Minibinder design against a chemotaxis methylesterase

The starting design was an 88-residue helical minibinder, modelled with its third helix lying across the target, a chemotaxis response regulator protein-glutamate methylesterase from Chitinibacteraceae (possibly a single domain of it).

Target sequence: MAVNLIEGRTARADDATPEGVVDVMLVEDSALIREALVDACAASGKVAFSAFAATAREAVDILRDRTFPLIIIDLELMEGTGFDVLTFLAQPEQEGRRPVRMVLTNHAFALYEKRARMLGVEYFFDKSLHFDEAVSTLEKEAARLAALGRTTH

Starting design: MSRLRREIFRLFRELDERFRHYVRSQRKRELVARIRRDFDRFSPEELIEKMTEFIVALRVVGRKRPAVMSEEDRRKIRELAEYAHQLV

Along that helix, binder Thr52 and Glu53 hydrogen-bonded to target Asn106 and Ser30, respectively. Binder Val56 and Val60 rested against target Ile33, Ala36 and Phe131, and binder Arg59 and Arg63 faced target Asp132, with Arg63 also reaching Glu139. On the flanks, the binder's second helix met target Leu32 and its fourth met the target loop around Ser128.

All structures and binding outcomes here came from computation, not experiment. Each trial made substitutions in the parent sequence, meaning the best design up to that point, and was compared with it.

Trial 1. Binder arginine 27 was changed to tyrosine. The arginine, in the second helix, had lain against target Leu32 and formed a salt bridge with Glu35. The substitution produced tighter predicted binding and was carried forward. Tyr27 covered target Ala31, Leu32 and Glu35, while binder Ser25 picked up a hydrogen bond to Glu35. A ring probably suited this partly nonpolar patch better than a flexible, charged chain.

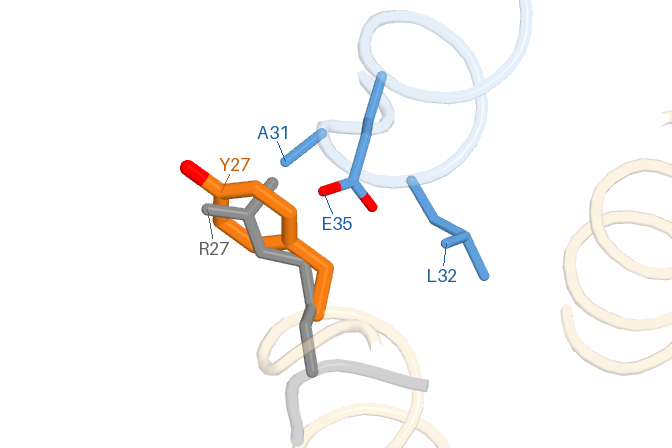
Arginine 27 to tyrosine near target Ala31, Leu32 and Glu35, with the old side chain gray, the new one orange and target residues blue. Throughout, dashed lines are the polar contacts of just the one model drawn; the text counts only contacts that most of the models share.

Trial 2. Three binder substitutions were combined: serine 25 to lysine, valine 60 to alanine and alanine 81 to phenylalanine. Ser25 had hydrogen-bonded to target Glu35, Val60 had touched target Ala36, Asp39, Ala40 and Phe131, and Ala81 had met target Ser128. Per the model, the set probably impaired recognition, and it was dropped. Lys25 paired with target Asp39 and Phe81 added target Leu129, but Ala60 made no lasting contact. Lost packing at position 60 was a plausible cause, though it was not tested alone.

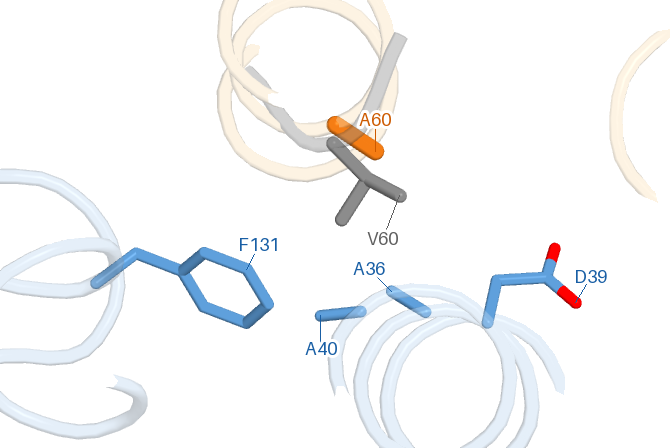
Valine 60 to alanine, with target Ala36, Asp39, Ala40 and Phe131.

Trial 3. The binder substitutions were serine 25 to threonine, leucine 31 to valine and arginine 63 to glutamate. Ser25 had bonded to target Glu35 and Leu31 had grazed target Leu32. Arg63 had formed salt bridges with target Asp132 and Glu139 and also contacted Val135 and Ser136. The predicted consequence was a large loss of binding, and the parent stayed. The variant could not be placed reliably on the target. Putting a negative charge beside acidic residues was the likeliest problem, although the other substitutions may have contributed.

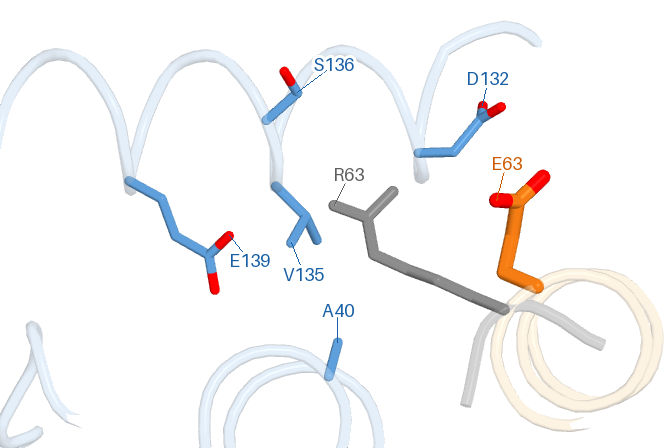
Arginine 63 to glutamate, with target Ala40, Asp132, Val135, Ser136 and Glu139.

Trial 4. Binder threonine 52, which had sat against target Asn106, Lys127 and Ser128, was changed to valine. The binder was expected to bind worse, so the substitution was not kept. Valine, similar in shape but lacking the hydroxyl, touched the same residues. Farther away, binder Ser25 lost its bond to target Glu35 and binder Tyr27 left target Ala31. The local contacts did not explain the decline.

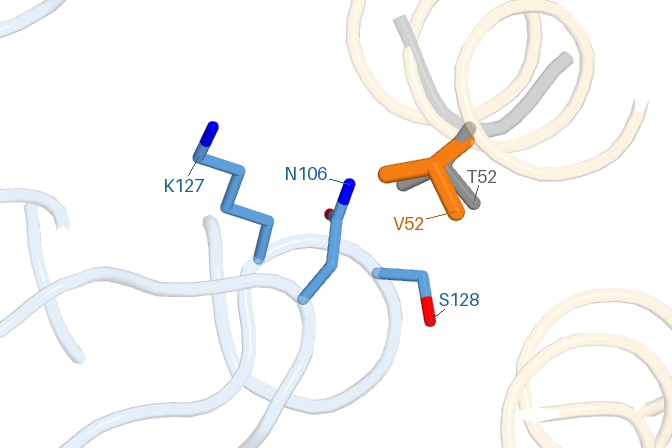
Threonine 52 to valine, with target Asn106, Lys127 and Ser128.

Trial 5. Binder arginine 24 was changed to glycine, isoleucine 48 to phenylalanine and arginine 59 to leucine. Neither Arg24 nor Ile48 had engaged the target consistently. Arg59 had bonded to the backbone of target Ser128, leaned on Phe131 and paired with Asp132. Predicted binding came out stronger, and this variant became the parent. Phe48, in the third helix, reached target Asn106 and His107, Leu59 lay against target Ser128 and Phe131, and Gly24 made no contact. Added nonpolar packing may have outweighed the lost salt bridge, but this trial could not apportion the credit.

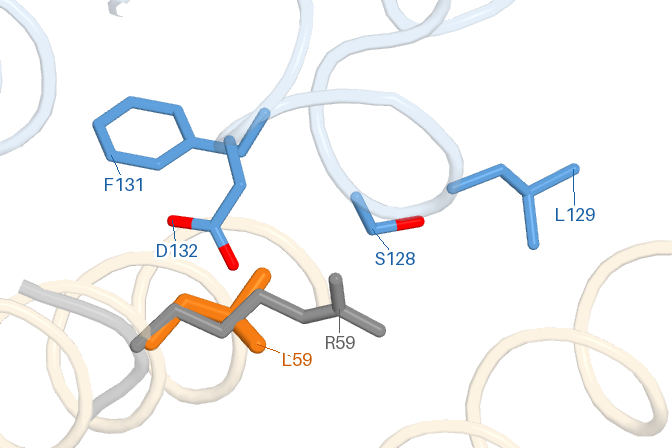
Arginine 59 to leucine, with target Ser128, Leu129, Phe131 and Asp132.

Trial 6. Binder phenylalanine 48, which had rested on target Asn106 and His107, was changed to asparagine. The modelled complex was far less tight than the parent's, and the variant was discarded. Asn48 only brushed target Asn106. A short amide apparently could not replace the broad face that the ring had presented to this loop.

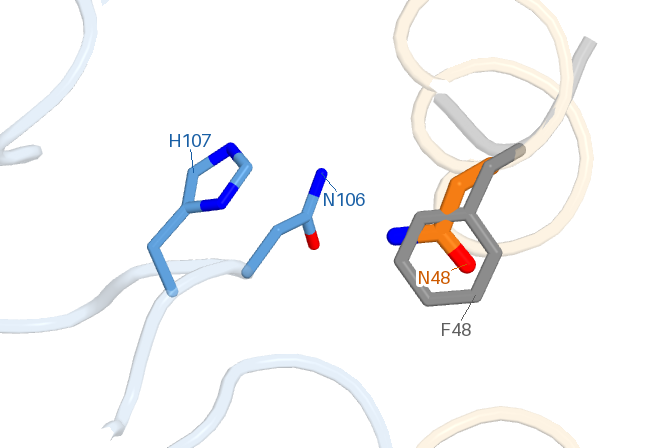
Phenylalanine 48 to asparagine, with target Asn106 and His107.

Trial 7. In the binder's third helix, glutamate 45 was changed to proline, leucine 59 to asparagine and arginine 63 to serine. Glu45 had been near the like-charged target Glu76, Leu59 had touched target Ser128 and Phe131, and Arg63 had bridged target Asp132 and Glu139. Together the substitutions produced much looser predicted binding and were dropped. Pro45 made no stable contact, Asn59 bonded to the backbone of target Ser128 but left Phe131, and Ser63 scarcely reached target Asp132. Losing both packing and salt bridges probably hurt, and proline may also have disturbed the helix.

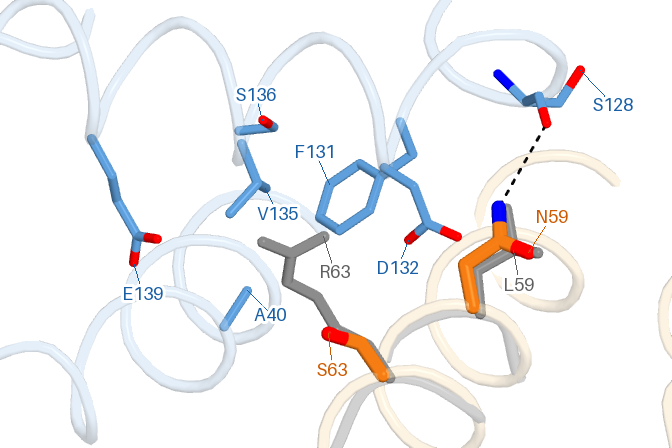
Arginine 63 to serine and leucine 59 to asparagine, with target Ala40, Ser128, Phe131, Asp132, Val135, Ser136 and Glu139.

Trial 8. Binder phenylalanine 48, the ring against target Asn106 and His107, was changed to glutamine. According to the model, this probably impaired recognition severely, and the parent was retained. Gln48 made only glancing contact with target Asn106. A longer amide thus appeared to be no remedy for the missing ring.

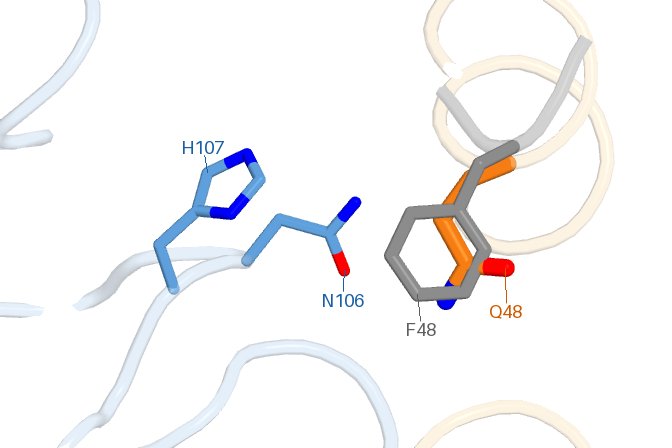
Phenylalanine 48 to glutamine, with target Asn106 and His107.

Trial 9. Binder arginine 13, in the first helix and without a persistent target contact, was changed to leucine. The predicted result was a large gain in binding, and the substitution was carried forward. Leu13 did not engage the target either. Elsewhere, binder Glu45 gained a hydrogen bond to target His107 and binder Ala81 met target Leu129, while some other packing was lost. The contacts did not account for so large a gain, though an indirect effect through the binder's fold was possible.

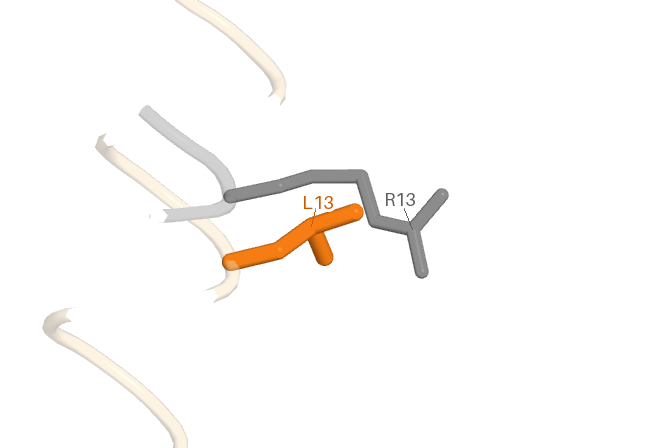
Arginine 13 to leucine, with the old binder overlaid on the new pose and no target residue near enough to draw.

Trial 10. Binder tyrosine 27 was changed to phenylalanine, valine 60 to lysine and glutamate 82 to phenylalanine. Tyr27 had touched target Leu32, Val60 had touched target Ala36, Asp39 and Phe131, and Glu82 had skimmed target Leu129. The variant was expected to bind worse and was set aside. Phe27 kept target Leu32, and Phe82 found no regular partner. Lys60 formed a salt bridge with target Asp39 but lost Phe131, perhaps a poor exchange, although the three effects were not separated.

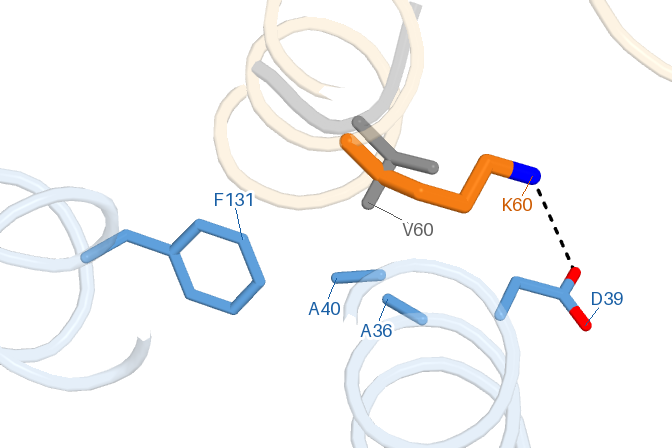
Valine 60 to lysine, with target Ala36, Asp39, Ala40 and Phe131.

Trial 11. Binder glutamate 49, in marginal contact with target Asn106, was changed to lysine. Computed binding came out about equal, so the parent stayed. Lys49 formed a salt bridge with target Asp29. The attraction may have been offset by the cost of removing water from the charges and immobilizing a long side chain.

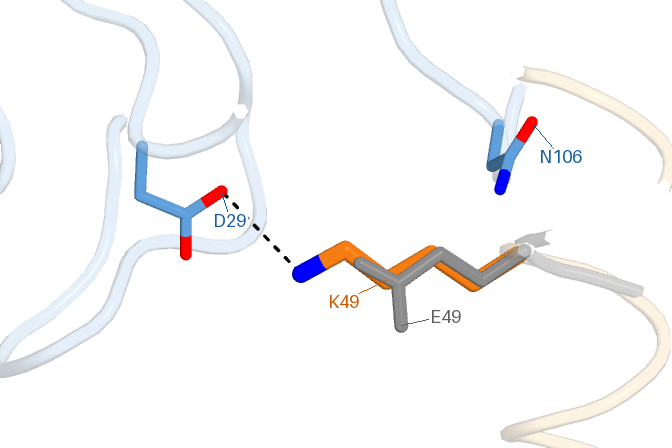
Glutamate 49 to lysine, with target Asp29 and Asn106.

Trial 12. Binder phenylalanine 48, which in this parent lay against target Asn106, was changed to leucine. The complex was predicted to be far less tight, and the substitution was rejected. Leu48 hardly reached target Asn106, and binder Glu45 lost its bond to target His107. Since leucine is also nonpolar, the ring's size and flat shape probably mattered more than hydrophobicity alone.

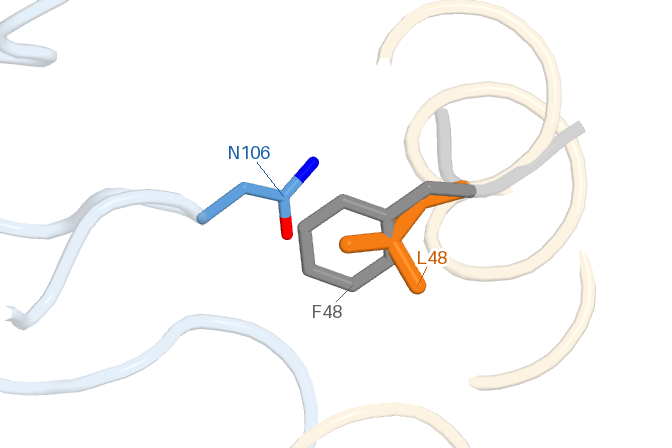
Phenylalanine 48 to leucine, with target Asn106.

Trial 13. Binder threonine 52 was changed to valine, now in a parent where it had hydrogen-bonded to target Asn106 and touched Lys127. This produced roughly equivalent predicted binding and was not adopted. Val52 gave up the hydrogen bond but lay against target Asn106, Lys127 and Ser128, and binder Val56 regained target Lys127. The changes may have balanced out. The contrast with trial 4 suggested that the effect depended on the surrounding sequence.

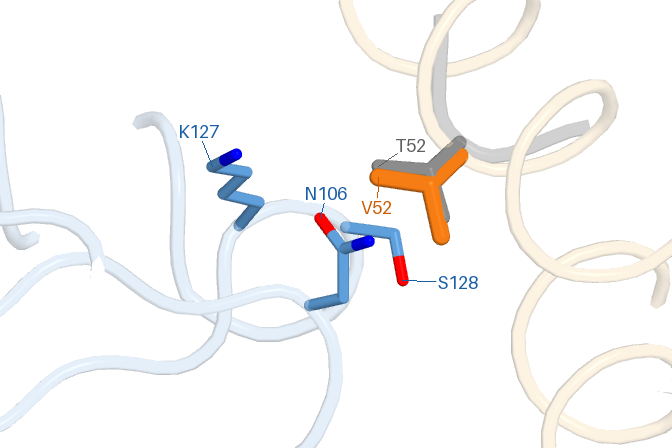
Threonine 52 to valine, with target Asn106, Lys127 and Ser128.

Trial 14. Binder lysine 28 was changed to tyrosine, threonine 52 to valine and arginine 65 to methionine. Lys28 had lightly touched target Leu32 and Asp39, Thr52 had bonded to target Asn106, and Arg65 had stayed off the interface. Per the model, the combination probably enhanced recognition, and it became the parent. Val52 packed as in trial 13, Tyr28 just reached target Leu32, and Met65 made no contact. As valine alone had been neutral, the gain presumably involved one or both of the other substitutions, but their contacts did not show how.

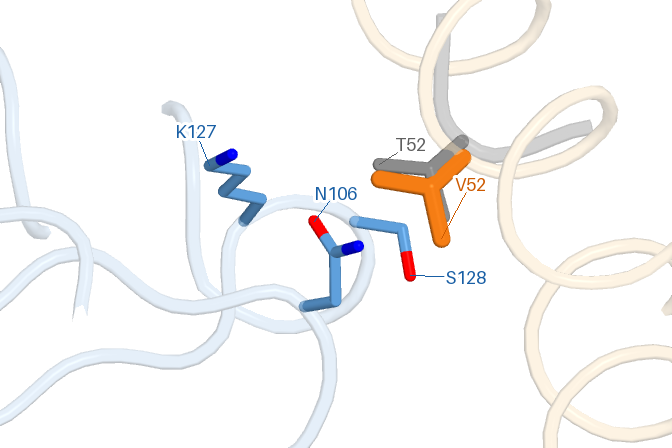
Threonine 52 to valine, with target Asn106, Lys127 and Ser128.

Trial 15. The binder substitutions were leucine 31 to valine, phenylalanine 48 to tyrosine and glutamate 53 to valine. Leu31 had met target Leu32, Phe48 had covered target Asn106 and His107, and Glu53 had bonded to target Ser30 while touching Ile33. The variant was expected to bind worse and was dropped. Val31 nearly lost contact. Tyr48 bonded to the backbone of target Asn106 but left His107, and Val53 met target Leu32 and Ile33 without the bond to Ser30. Any of these losses could have been responsible.

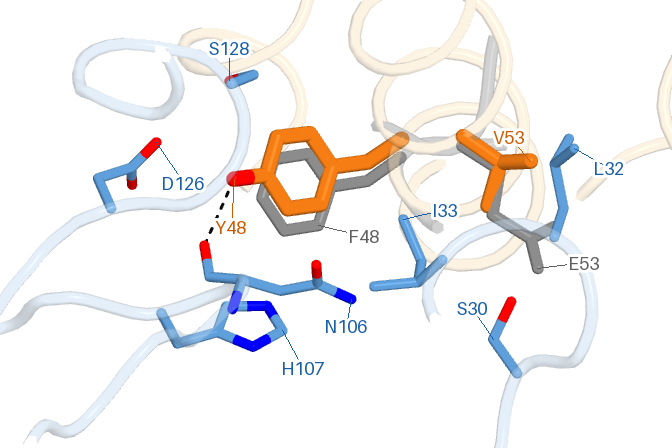
Glutamate 53 to valine and phenylalanine 48 to tyrosine, with target Ser30, Leu32, Ile33, Asn106, His107, Asp126 and Ser128.

Trial 16. Binder phenylalanine 48 was changed to leucine, valine 60 to arginine and arginine 63 to asparagine. Phe48 had rested on target Asn106 and His107, Val60 on target Ala36 and Phe131, and Arg63 had paired with target Asp132 and Glu139. Predicted binding came out far weaker, and the parent was retained. No trustworthy bound arrangement emerged. Leucine 48 had been costly by itself in trial 12, and crowding at position 60 and the loss of charge at 63 may have added to that.

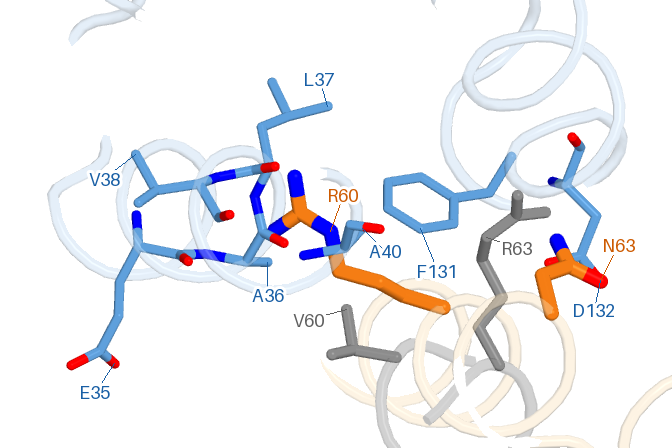
Arginine 63 to asparagine and valine 60 to arginine, overlaid on the parent's pose, with target Glu35, Ala36, Leu37, Val38, Ala40, Phe131 and Asp132.

The best design overall came from trial 14. It carried binder Leu13, Gly24, Tyr27, Tyr28, Phe48, Val52, Leu59 and Met65, had a confidently modelled interface, and was predicted to bind far better than the starting design.

Final design: MSRLRREIFRLFLELDERFRHYVGSQYYRELVARIRRDFDRFSPEELFEKMVEFIVALLVVGRKMPAVMSEEDRRKIRELAEYAHQLV

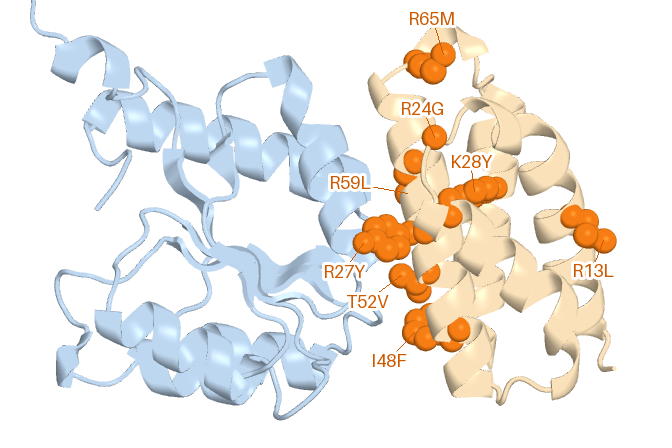
The final complex, with the target pale blue, the binder pale orange and side chains that differ from the start as orange spheres.

For this target, the predictions favored an interface carried by the binder's third helix, with a nonpolar middle and a ring and a positive charge toward opposite ends. The clearest preference was phenylalanine at binder position 48, against target Asn106 and His107. Asparagine, glutamine and leucine each caused a large predicted loss there. At the other end, binder Arg63 paired with target Asp132 and Glu139, and every variant that replaced it fared far worse, though always with other substitutions present.

Between them, the favored design placed binder Val56, Leu59 and Val60 around target Phe131, with target Ile33 and Ala36 alongside, and kept binder Glu53 bonded to target Ser30. Variants with a smaller or a long, charged residue at position 60 did worse, again only in combinations. Position 52 could take threonine or valine, depending on context. On the flanks, tyrosine was preferred to arginine at binder position 27, over target Leu32, and binder Ala81 and His85 met the target loop around Leu129, with His85 also bonding to target Asp126.

The predictions argued against giving up close packing for a new salt bridge, and against removing or reversing the charge facing the target's acidic patch. They also strongly favored leucine over arginine at binder position 13, away from the interface, for reasons the contacts left unexplained.